Changing a nanobody against a Chitinophaga saposin B-type domain protein

The target is a saposin B-type domain-containing protein from Chitinophaga.

Target sequence: MEITFHILLHLKTMDGHENFGKFCMGHDREAAESIFHQLKGNSNVTDQCGLCLEFIEMHDNLPYNIRLMSCTLDQLAENVKIITKETFKRFAV

Starting nanobody, numbered sequentially along the chain: QVQLVESGGALVQPGGSLRLSCAASGFTVRLSVMRWYRQAPGKEREWVAGMTPFTGETSYEDSVKGRFTISRDDARNTVYLQMNSLKPEDTAVYYCNVVRDDEYWGQGTQVTVSS

Backbone model:
């Protein structure tokens, strides 16, 4: 059984939410959770959210656990910077 | 208050079909990971199918793939499990499960497949 963590980016369109980005966060729960906790946004998410981040834990193909966050466009830009910088720190060692 | 109420379990013959329902209240199904589990006598509870929030991407345990379909009706806040080509080894109590921050379970519904 393989456990993986992902951050998905969703945008609300006329036909519902569309996934427009996915970051593979690896297998280390503490590292992946640490990155998600740094992100800016609001955890009070409704189905009317315009921009939504989904932190999801997968066990093989099974979605096991999630956390949701909505954010503004400016917050999204900052969040992508955070995810990118933290990811490259792990590879640039 | 989160509640999950499963229904639709029955006795069916091998090769038959059955549709399970999971009526949800106290949370929004579309914003949650929705899962079906089952537990056969003397065995541990095992996952069967899952559905992600928003886009509703589905996943299945290998032994049910192609025979079972998870779906949801967002207007009724209800999740379904359509079970086709049923086999005796599908006999179990089926549980609906939700995850959004916390995990909650329904009471289960019995499915029995036998001649």
């Amino acid at each position: 059984m393989e456990i993986t963590f992902h951050i998905l980016l969703h945008l609300k369109t006329m036909d519902g939410h569309e996934n427009f980005g996915k970051f593979c966060m690896g297998h280390d729960r503490e590292a992946a959770e640490s990155i998600f906790h740094q992100l800016k946004g609001n955890s009070n998410v409704t189905d009317q959210c315009g921009l939504c981040l989904e932190f999801i834990e997968m066990h093989d193909n099974l979605p096991y656990n999630i956390r949701l966050m909505s954010c503004t466009l400016d917050q999204l830009a900052e969040n992508v910077k955070i995810i990118t910088k933290e990811t490259f720190k792990r590879f640039a060692v | 208050q989160v509640q999950l109420v499963e229904s639709g379990g029955a006795l069916v013959q091998p090769g038959g079909s059955l549709r399970l329902s999971c009526a949800a209240s106290g949370f929004t199904v579309r914003l949650s990971v929705m899962r079906w589990y089952r537990q056969a006598p003397g065995k541990e509870r095992e996952w069967v199918a899952g559905m992600t929030p928003f886009t509703g991407e589905t996943s299945y345990e290998d032994s049910v793939k192609g025979r079972f379909t998870i779906s949801r009706d967002d207007a009724r806040n209800t999740v379904y499990l359509q079970m086709n080509s049923l086999k005796p080894e599908d006999t179990a109590v089926y549980y609906c499960n939700v995850v959004r921050d916390d995990e909650y379970w329904g009471q289960g519904t019995q499915v029995t497949v036998s001649s």

All the structures and binding effects here come from computation, and none has been measured.

Is the Ser32Ala, Pro53Ala variant predicted to lose affinity? In the starting binder, the first parent, Ser32 in CDR1 grazes target Ile66, while Pro53 in CDR2 rests against target Glu54 and Ile66.

Result: No, it gains predicted affinity and becomes the parent. Both alanines touch the target only lightly, and binder Ser59 leaves target Asn61, but binder Arg100 settles against target Ile66 and Leu68. Smaller side chains may let the loops sit better, though neither change can be credited alone.

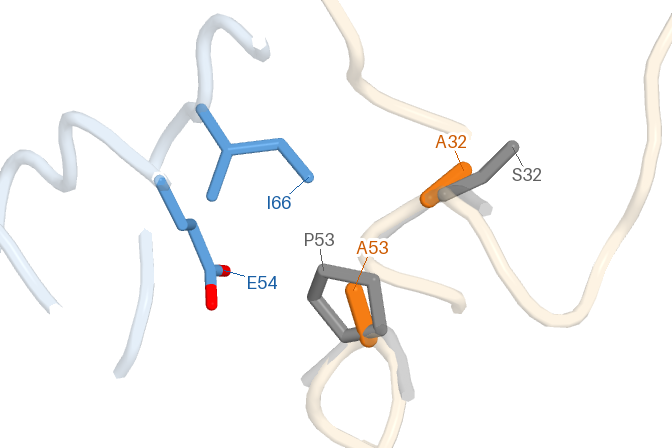
Pro53Ala and Ser32Ala beside target Glu54 and Ile66, with old side chains in gray, new ones in orange and target residues in blue. Each close-up shows one of several predicted models, with close polar atoms joined by dashes; a bond that most other predictions lack is treated as absent in the text.

How do Arg30Tyr and Arg35Asp affect predicted affinity? Both lie in CDR1. Arg30 hydrogen-bonds to target His17 and forms a salt bridge with target Asp47, while Arg35 brushes target Pro63 and Tyr64.

Result: There is no discernible predicted effect, so the parent stays. Tyr30 hydrogen-bonds to His17 and lies against Asp47, while Asp35 makes no lasting contact. Neither positive charge seems essential in this parent.

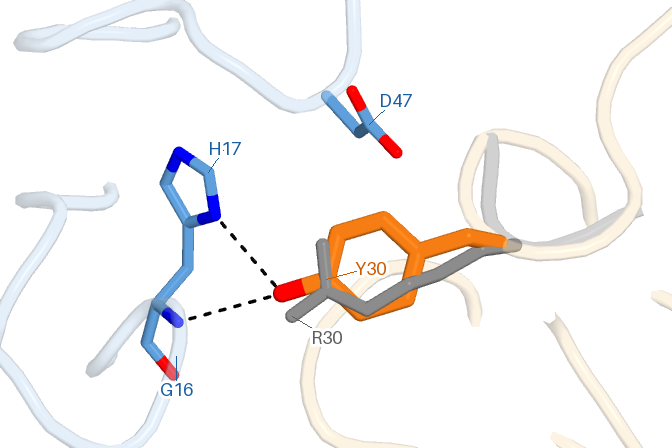
Arg30Tyr with target Gly16, His17 and Asp47.

Would you keep or drop the Leu31Ile, Arg35Pro variant? Leu31 in CDR1 leans on target Thr46, and Arg35 skims target Pro63 and Tyr64.

Result: Drop it; predicted binding suffers badly. Ile31 reaches target Val45, Thr46, Asp47 and Leu68, but in the binder's CDR3, Arg100 loses its packing and Asp101 its backbone hydrogen bond to target Ile66. Proline, which lacks a backbone NH, may distort the strand supporting the loops.

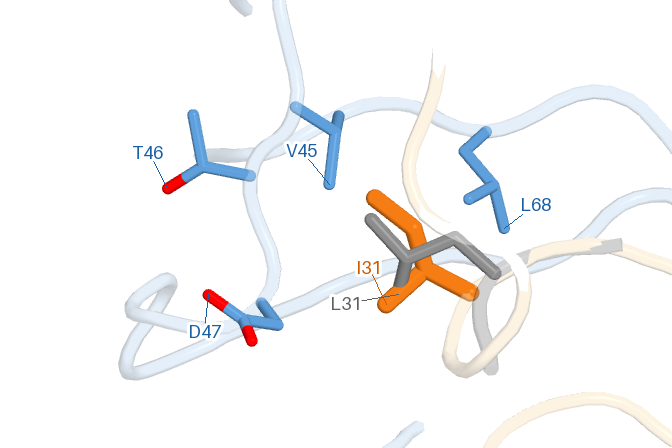
Leu31Ile with target Val45, Thr46, Asp47 and Leu68.

Imagine the parent with Val33Ile and Phe54Leu: how would its predicted affinity compare? Val33 in CDR1 sits on target Pro63 and Ile66. Phe54 in CDR2 lies against target His10, His17, Cys52 and Leu68.

Result: Predicted affinity is higher, and this becomes the parent. Ile33 spans the target strand from Pro63 to Ile66, Leu54 keeps His10, His17 and Cys52, and binder Asp101 gains a salt bridge to target Arg67. Isoleucine's extra carbon plausibly fills space along the strand while leucine preserves the hydrophobic contact, but their shares are unknown.

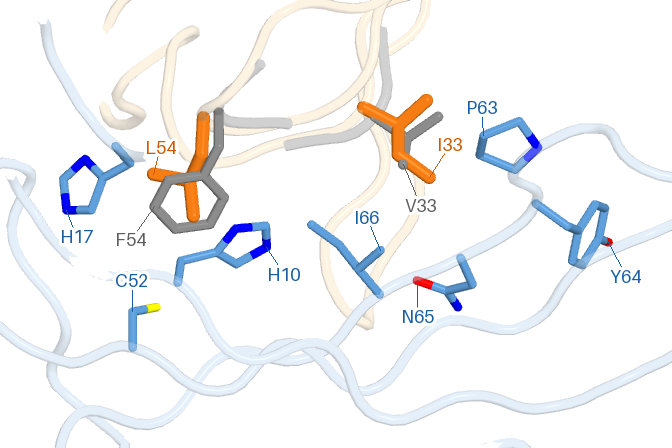
Phe54Leu and Val33Ile with target His10, His17, Cys52 and Pro63 through Ile66.

Does the Leu54Arg, Asp101Tyr variant lose predicted affinity? Leu54 nestles against target His10, His17 and Cys52. Asp101 in CDR3 uses its backbone to hydrogen-bond with target Asn65 and Ile66, and its side chain to pair with target Arg67.

Result: Yes, the predicted loss is large, and the parent stays. The variant cannot be placed reliably on the target, so any explanation is tentative. A long, charged arginine may fit poorly where leucine sat, and tyrosine cannot form the salt bridge.

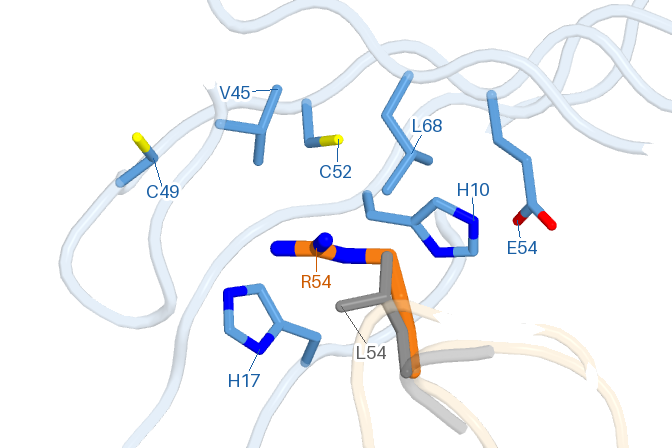
Leu54Arg with target residues including His10, His17, Cys52 and Glu54.

What do Ile33Leu and Arg100Leu do to predicted affinity? Ile33 covers target Pro63 through Ile66. Arg100 in CDR3 lies on target Ile66 and Leu68 and hydrogen-bonds to the backbone of target Ser43.

Result: Predicted affinity decreases sharply, and the parent stands. Leu33 touches the same residues as isoleucine, but Leu100 finds no stable contact, and binder Asp101 loses its backbone bonds. Position 100 is the likelier culprit, since leucine has neither arginine's reach nor its polar tip.

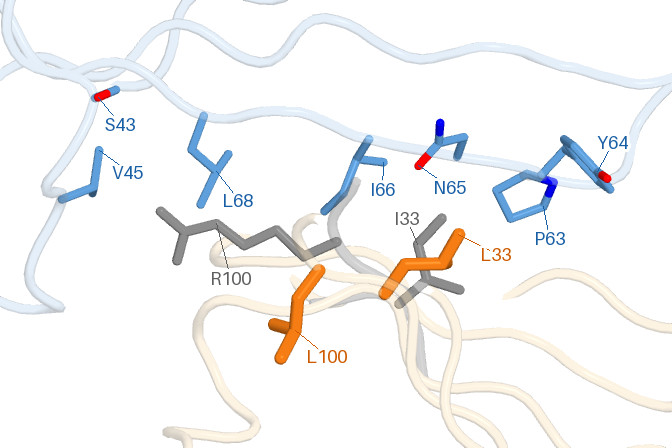
Ile33Leu and Arg100Leu with target Ser43, Val45, Pro63 through Ile66, and Leu68.

Should the Ser59Leu, Arg100Lys variant be kept or dropped? Ser59 in CDR2 just reaches target Leu62, while Arg100 touches target Ser43, Ile66 and Leu68.

Result: Drop it; predicted binding is much weaker. Leu59 adds packing against target Leu62 and Pro63, yet Lys100 makes no lasting contact and binder Asp101 again loses its backbone bonds. Positive charge alone seems insufficient, and arginine's flat guanidinium group may help hold CDR3 in place.

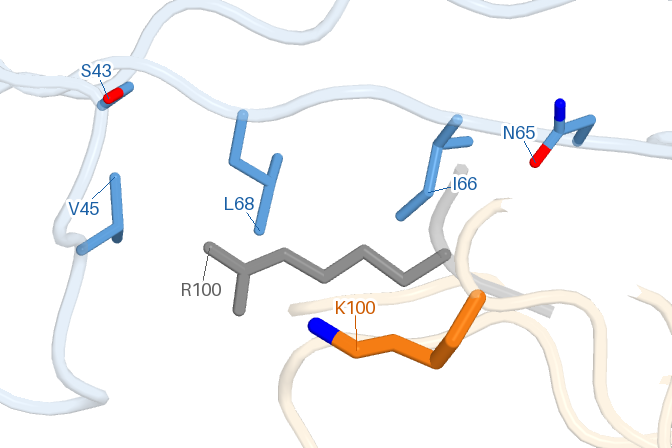
Arg100Lys with target Ser43, Val45, Asn65, Ile66 and Leu68.

Suppose the parent carries Arg35Ile and Leu54Thr: how would predicted affinity compare? Arg35 now hydrogen-bonds to the backbone of target Tyr64, and Leu54 meets target His10, His17 and Cys52.

Result: Predicted affinity is far lower, so the parent is retained. Ile35 only grazes target Pro63, and Thr54 keeps just His17. Isoleucine's side chain cannot hydrogen-bond and threonine is probably too short and polar for its site, so both may contribute.

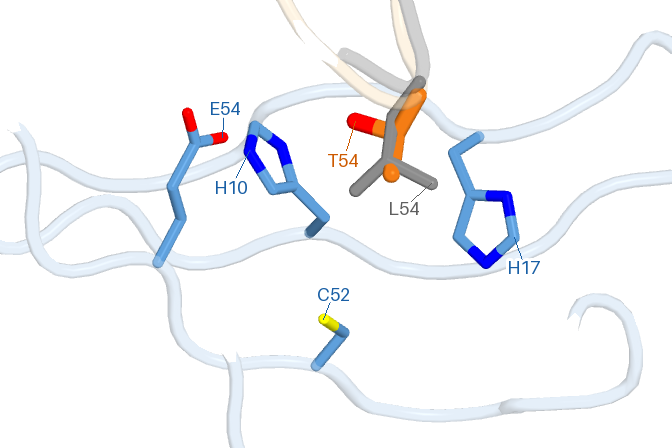
Leu54Thr with target His10, His17, Cys52 and Glu54.

Is the Ile33Phe, Leu54Tyr variant expected to lose affinity? Ile33 runs along target Pro63 through Ile66, and Leu54 contacts target His10, His17 and Cys52.

Result: Yes, predicted affinity falls steeply, and the parent stays. No trustworthy bound arrangement emerges, leaving the cause uncertain. Phenylalanine was tolerated at 54 earlier, so a ring there is not enough to explain it. Tyrosine's hydroxyl or crowding at 33 might be responsible.

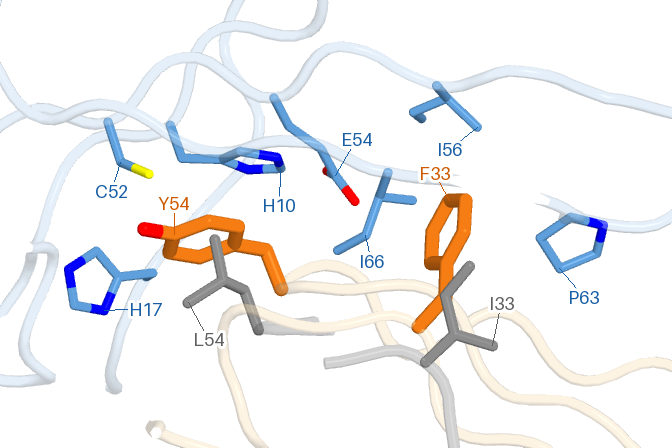
Leu54Tyr and Ile33Phe with target residues including His10, His17, Cys52, Pro63 and Ile66.

What is the predicted effect of Arg30Val and Val99Ala on affinity? Arg30 hydrogen-bonds to target His17, and Val99 in CDR3 rests on target Asn65.

Result: Predicted affinity increases, making this the parent. Val30 only brushes target His17 and Asp47, while Ala99 still meets Asn65. Binder Arg35 gains a hydrogen bond to the backbone of target Pro63, and binder Arg100 bonds to Asn65 through its own backbone. A smaller residue at 99 may let CDR3 approach the strand more closely. The gain, which belongs to the pair, comes despite losing the bonds to target Ser43 and Arg67.

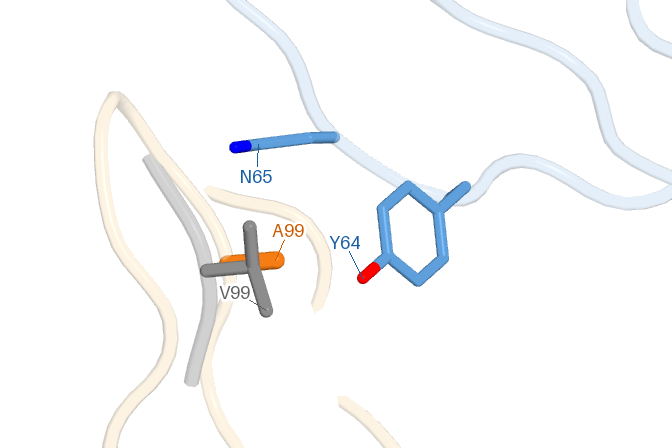
Val99Ala with target Tyr64 and Asn65.

Would you keep the Thr55Leu, Ala99Ile variant? Thr55 in CDR2 touches target Glu18, and Ala99 sits against target Asn65.

Result: Drop it; predicted binding suffers. Leu55 extends to target His10 and Asn19, and Ile99 keeps Asn65. However, binder Arg35 loses its bond to target Tyr64, and binder Arg100 its hold on Asn65 and Ile66. Extra bulk at 99 may push the binder off the strand.

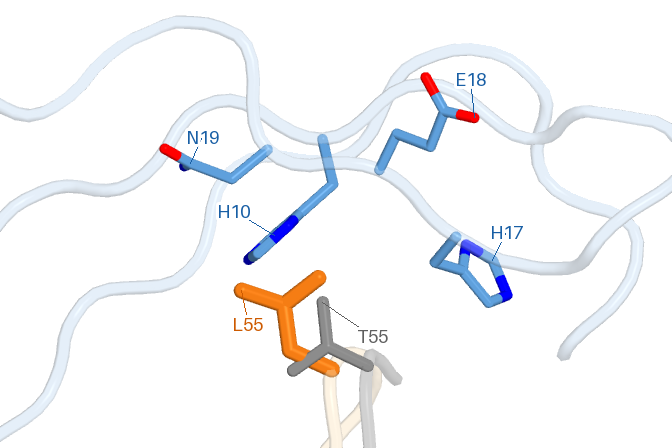
Thr55Leu with target His10, His17, Glu18 and Asn19.

Picture the parent with Leu31Met and Leu54Asp: would its predicted affinity differ? Leu31 now contacts target Val45, Thr46, Asp47 and Leu68, while Leu54 lies on target His10, His17 and Cys52.

Result: Predicted affinity is much lower, and the parent stays. Met31 loses Val45, and Asp54 retains only His17, just as threonine did. A short, charged side chain probably suits a site that accepts leucine and phenylalanine poorly, though methionine may add to the loss.

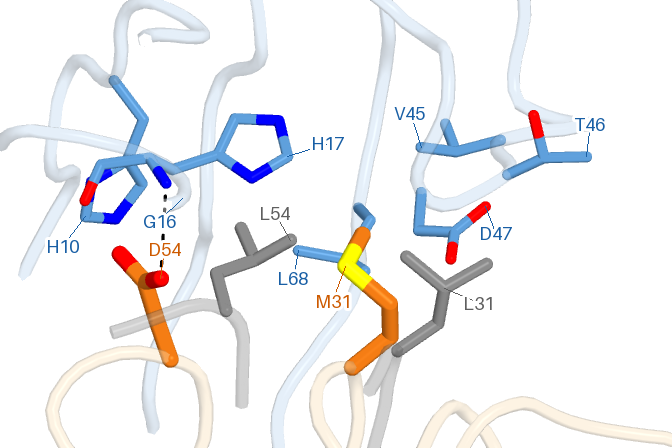
Leu31Met and Leu54Asp with target His10, His17, Val45 through Asp47, and Leu68.

Does the Thr52Ile, Glu103Gln variant give up predicted affinity? Thr52 in CDR2 grazes target Pro63, and Glu103 in CDR3 grazes target Tyr64.

Result: Yes, the predicted loss is large, so neither change is kept. Ile52 still only skims Pro63, while Gln103 gains packing on Tyr64 and a hydrogen bond to its backbone. The contacts do not explain this outcome.

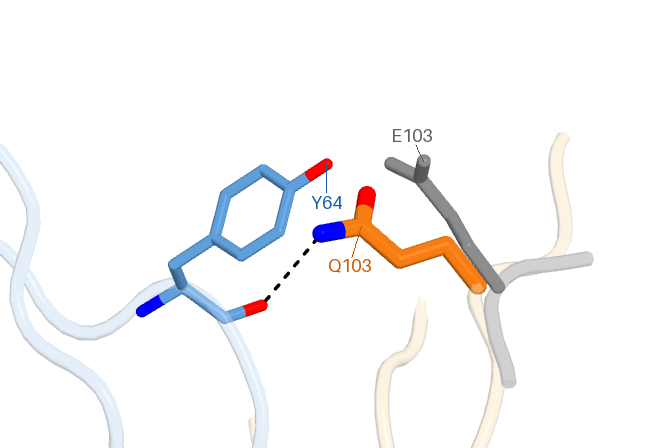
Glu103Gln with target Tyr64.

How does predicted affinity respond to Ala99Leu and Asp101Asn? Ala99 meets target Asn65, and the backbone of Asp101 hydrogen-bonds to target Asn65 and Ile66.

Result: Predicted affinity decreases, and the parent stands. Asn101 preserves those bonds, but Leu99 shifts to target Pro63 and Tyr64. Binder Ile33 loses Asn65, binder Arg35 loses its bond to Tyr64, and framework Trp47 leaves target Leu62. Again, a larger residue at 99 seems to unsettle its neighbors.

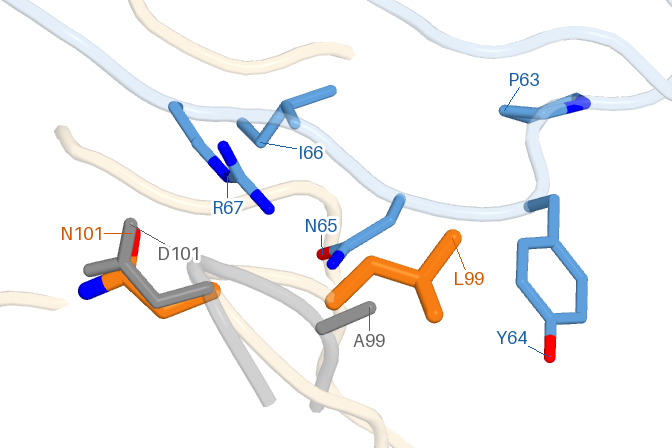
Ala99Leu and Asp101Asn with target Pro63 through Arg67.

Is the Ser59Asp, Ala99His variant one to keep or drop? Ser59 lightly touches target Leu62, and Ala99 rests on target Asn65.

Result: Drop it; predicted binding weakens greatly. Asp59 remains peripheral and His99 adds target Tyr64, but binder Arg100 loses its bond to Asn65 and its packing on target Leu68. This fits crowding at 99, although a charge beside Leu62 could also hurt.

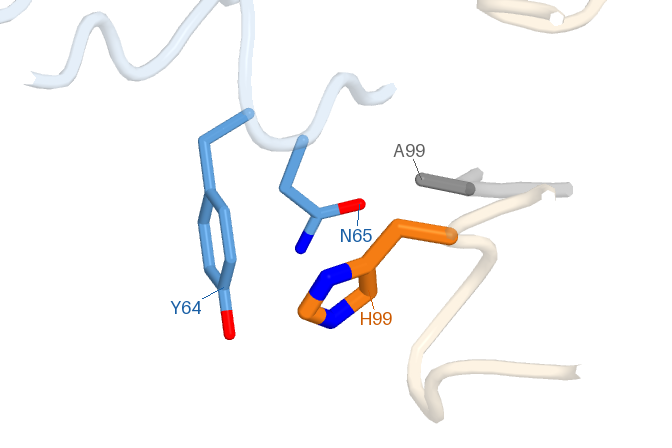
Ala99His with target Tyr64 and Asn65.

If the parent differed only by Ile33Ser and Thr55Ser, how would predicted affinity compare? Ile33 covers target Pro63 through Ile66, and Thr55 touches target Glu18.

Result: Predicted affinity is far lower, so the parent stays. Ser33 hydrogen-bonds to the backbone of Pro63 but gives up Tyr64 and Asn65, while Ser55 gains a hydrogen bond to target His10. Binder Ala99 and Arg100 both lose contacts with the strand. The new polar bonds apparently cannot replace isoleucine's hydrophobic packing.

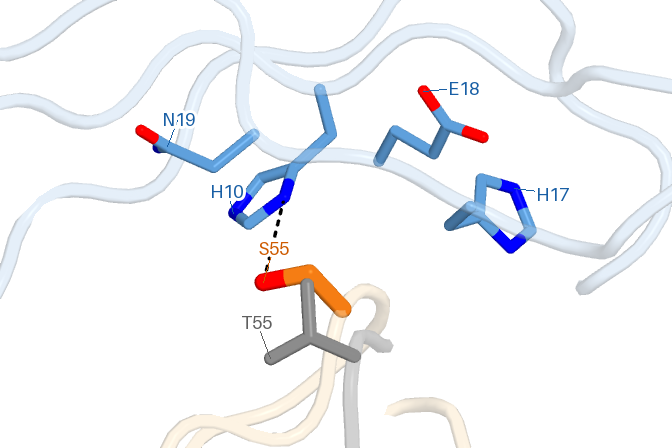
Thr55Ser with target His10, His17, Glu18 and Asn19.

Is the Leu31Lys, Asp101Thr variant predicted to lose affinity? Leu31 lies against target Val45, Thr46, Asp47 and Leu68, and Asp101 makes backbone bonds to target Asn65 and Ile66.

Result: Yes, predicted affinity drops heavily, and the parent stays. Lys31 hydrogen-bonds to the backbone of Val45 but keeps its packing only on Leu68, and Thr101 merely brushes the strand. Lysine probably covers its patch less well than leucine, and threonine's branching may disturb the backbone pairing.

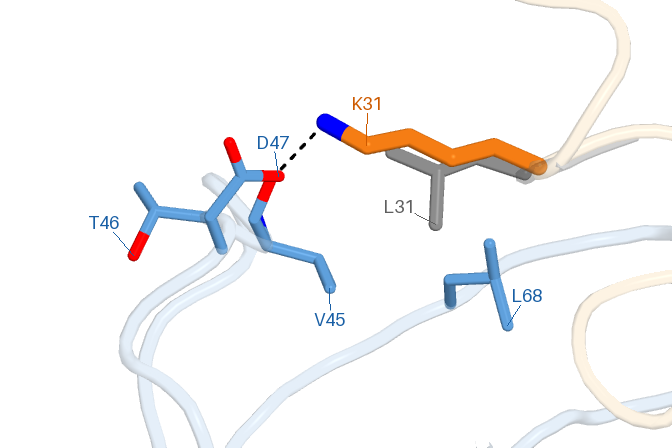
Leu31Lys with target Val45, Thr46, Asp47 and Leu68.

The best design overall carries Arg30Val, Ser32Ala, Val33Ile, Pro53Ala, Phe54Leu and Val99Ala. Its interface is modelled with confidence, and it is predicted to bind far better than the starting nanobody.

Final sequence: QVQLVESGGALVQPGGSLRLSCAASGFTVVLAIMRWYRQAPGKEREWVAGMTALTGETSYEDSVKGRFTISRDDARNTVYLQMNSLKPEDTAVYYCNVARDDEYWGQGTQVTVSS

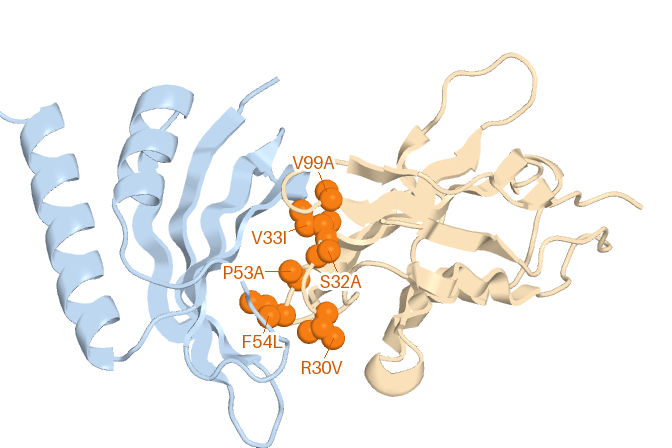
The final complex, with the target in pale blue, the binder in pale orange and side chains that differ from the start as orange spheres.

The predictions favor a close fit along the target strand from Leu62 to Leu68. On the binder, that means isoleucine at 33, a small alanine at 99, and arginine at 100 lying across target Ile66 and Leu68. Binder Asp101 contributes through its backbone, with no salt bridge in the best design. Binder Arg35 bonds to the backbone of target Pro63 and Tyr64, and framework Trp47 rests on target Leu62.

Beside the strand, the predictions favor leucine at binder position 54, against target His10, His17 and Cys52, and at 31, against target Val45 through Asp47 and Leu68. Binder Thr28 and Thr55 add contacts with target Asp47 and Glu18, respectively. Alanines suit binder positions 32 and 53, and 30 needs no charge.

Because every variant pairs its changes, the warnings for single positions are inferences. The predictions argue against bulk at 99, replacing Arg100 even with lysine, polar or charged residues at 54, serine or a ring at 33, lysine at 31 and proline at 35. Added contacts at the edges seldom help when the binder's hold on the central strand loosens.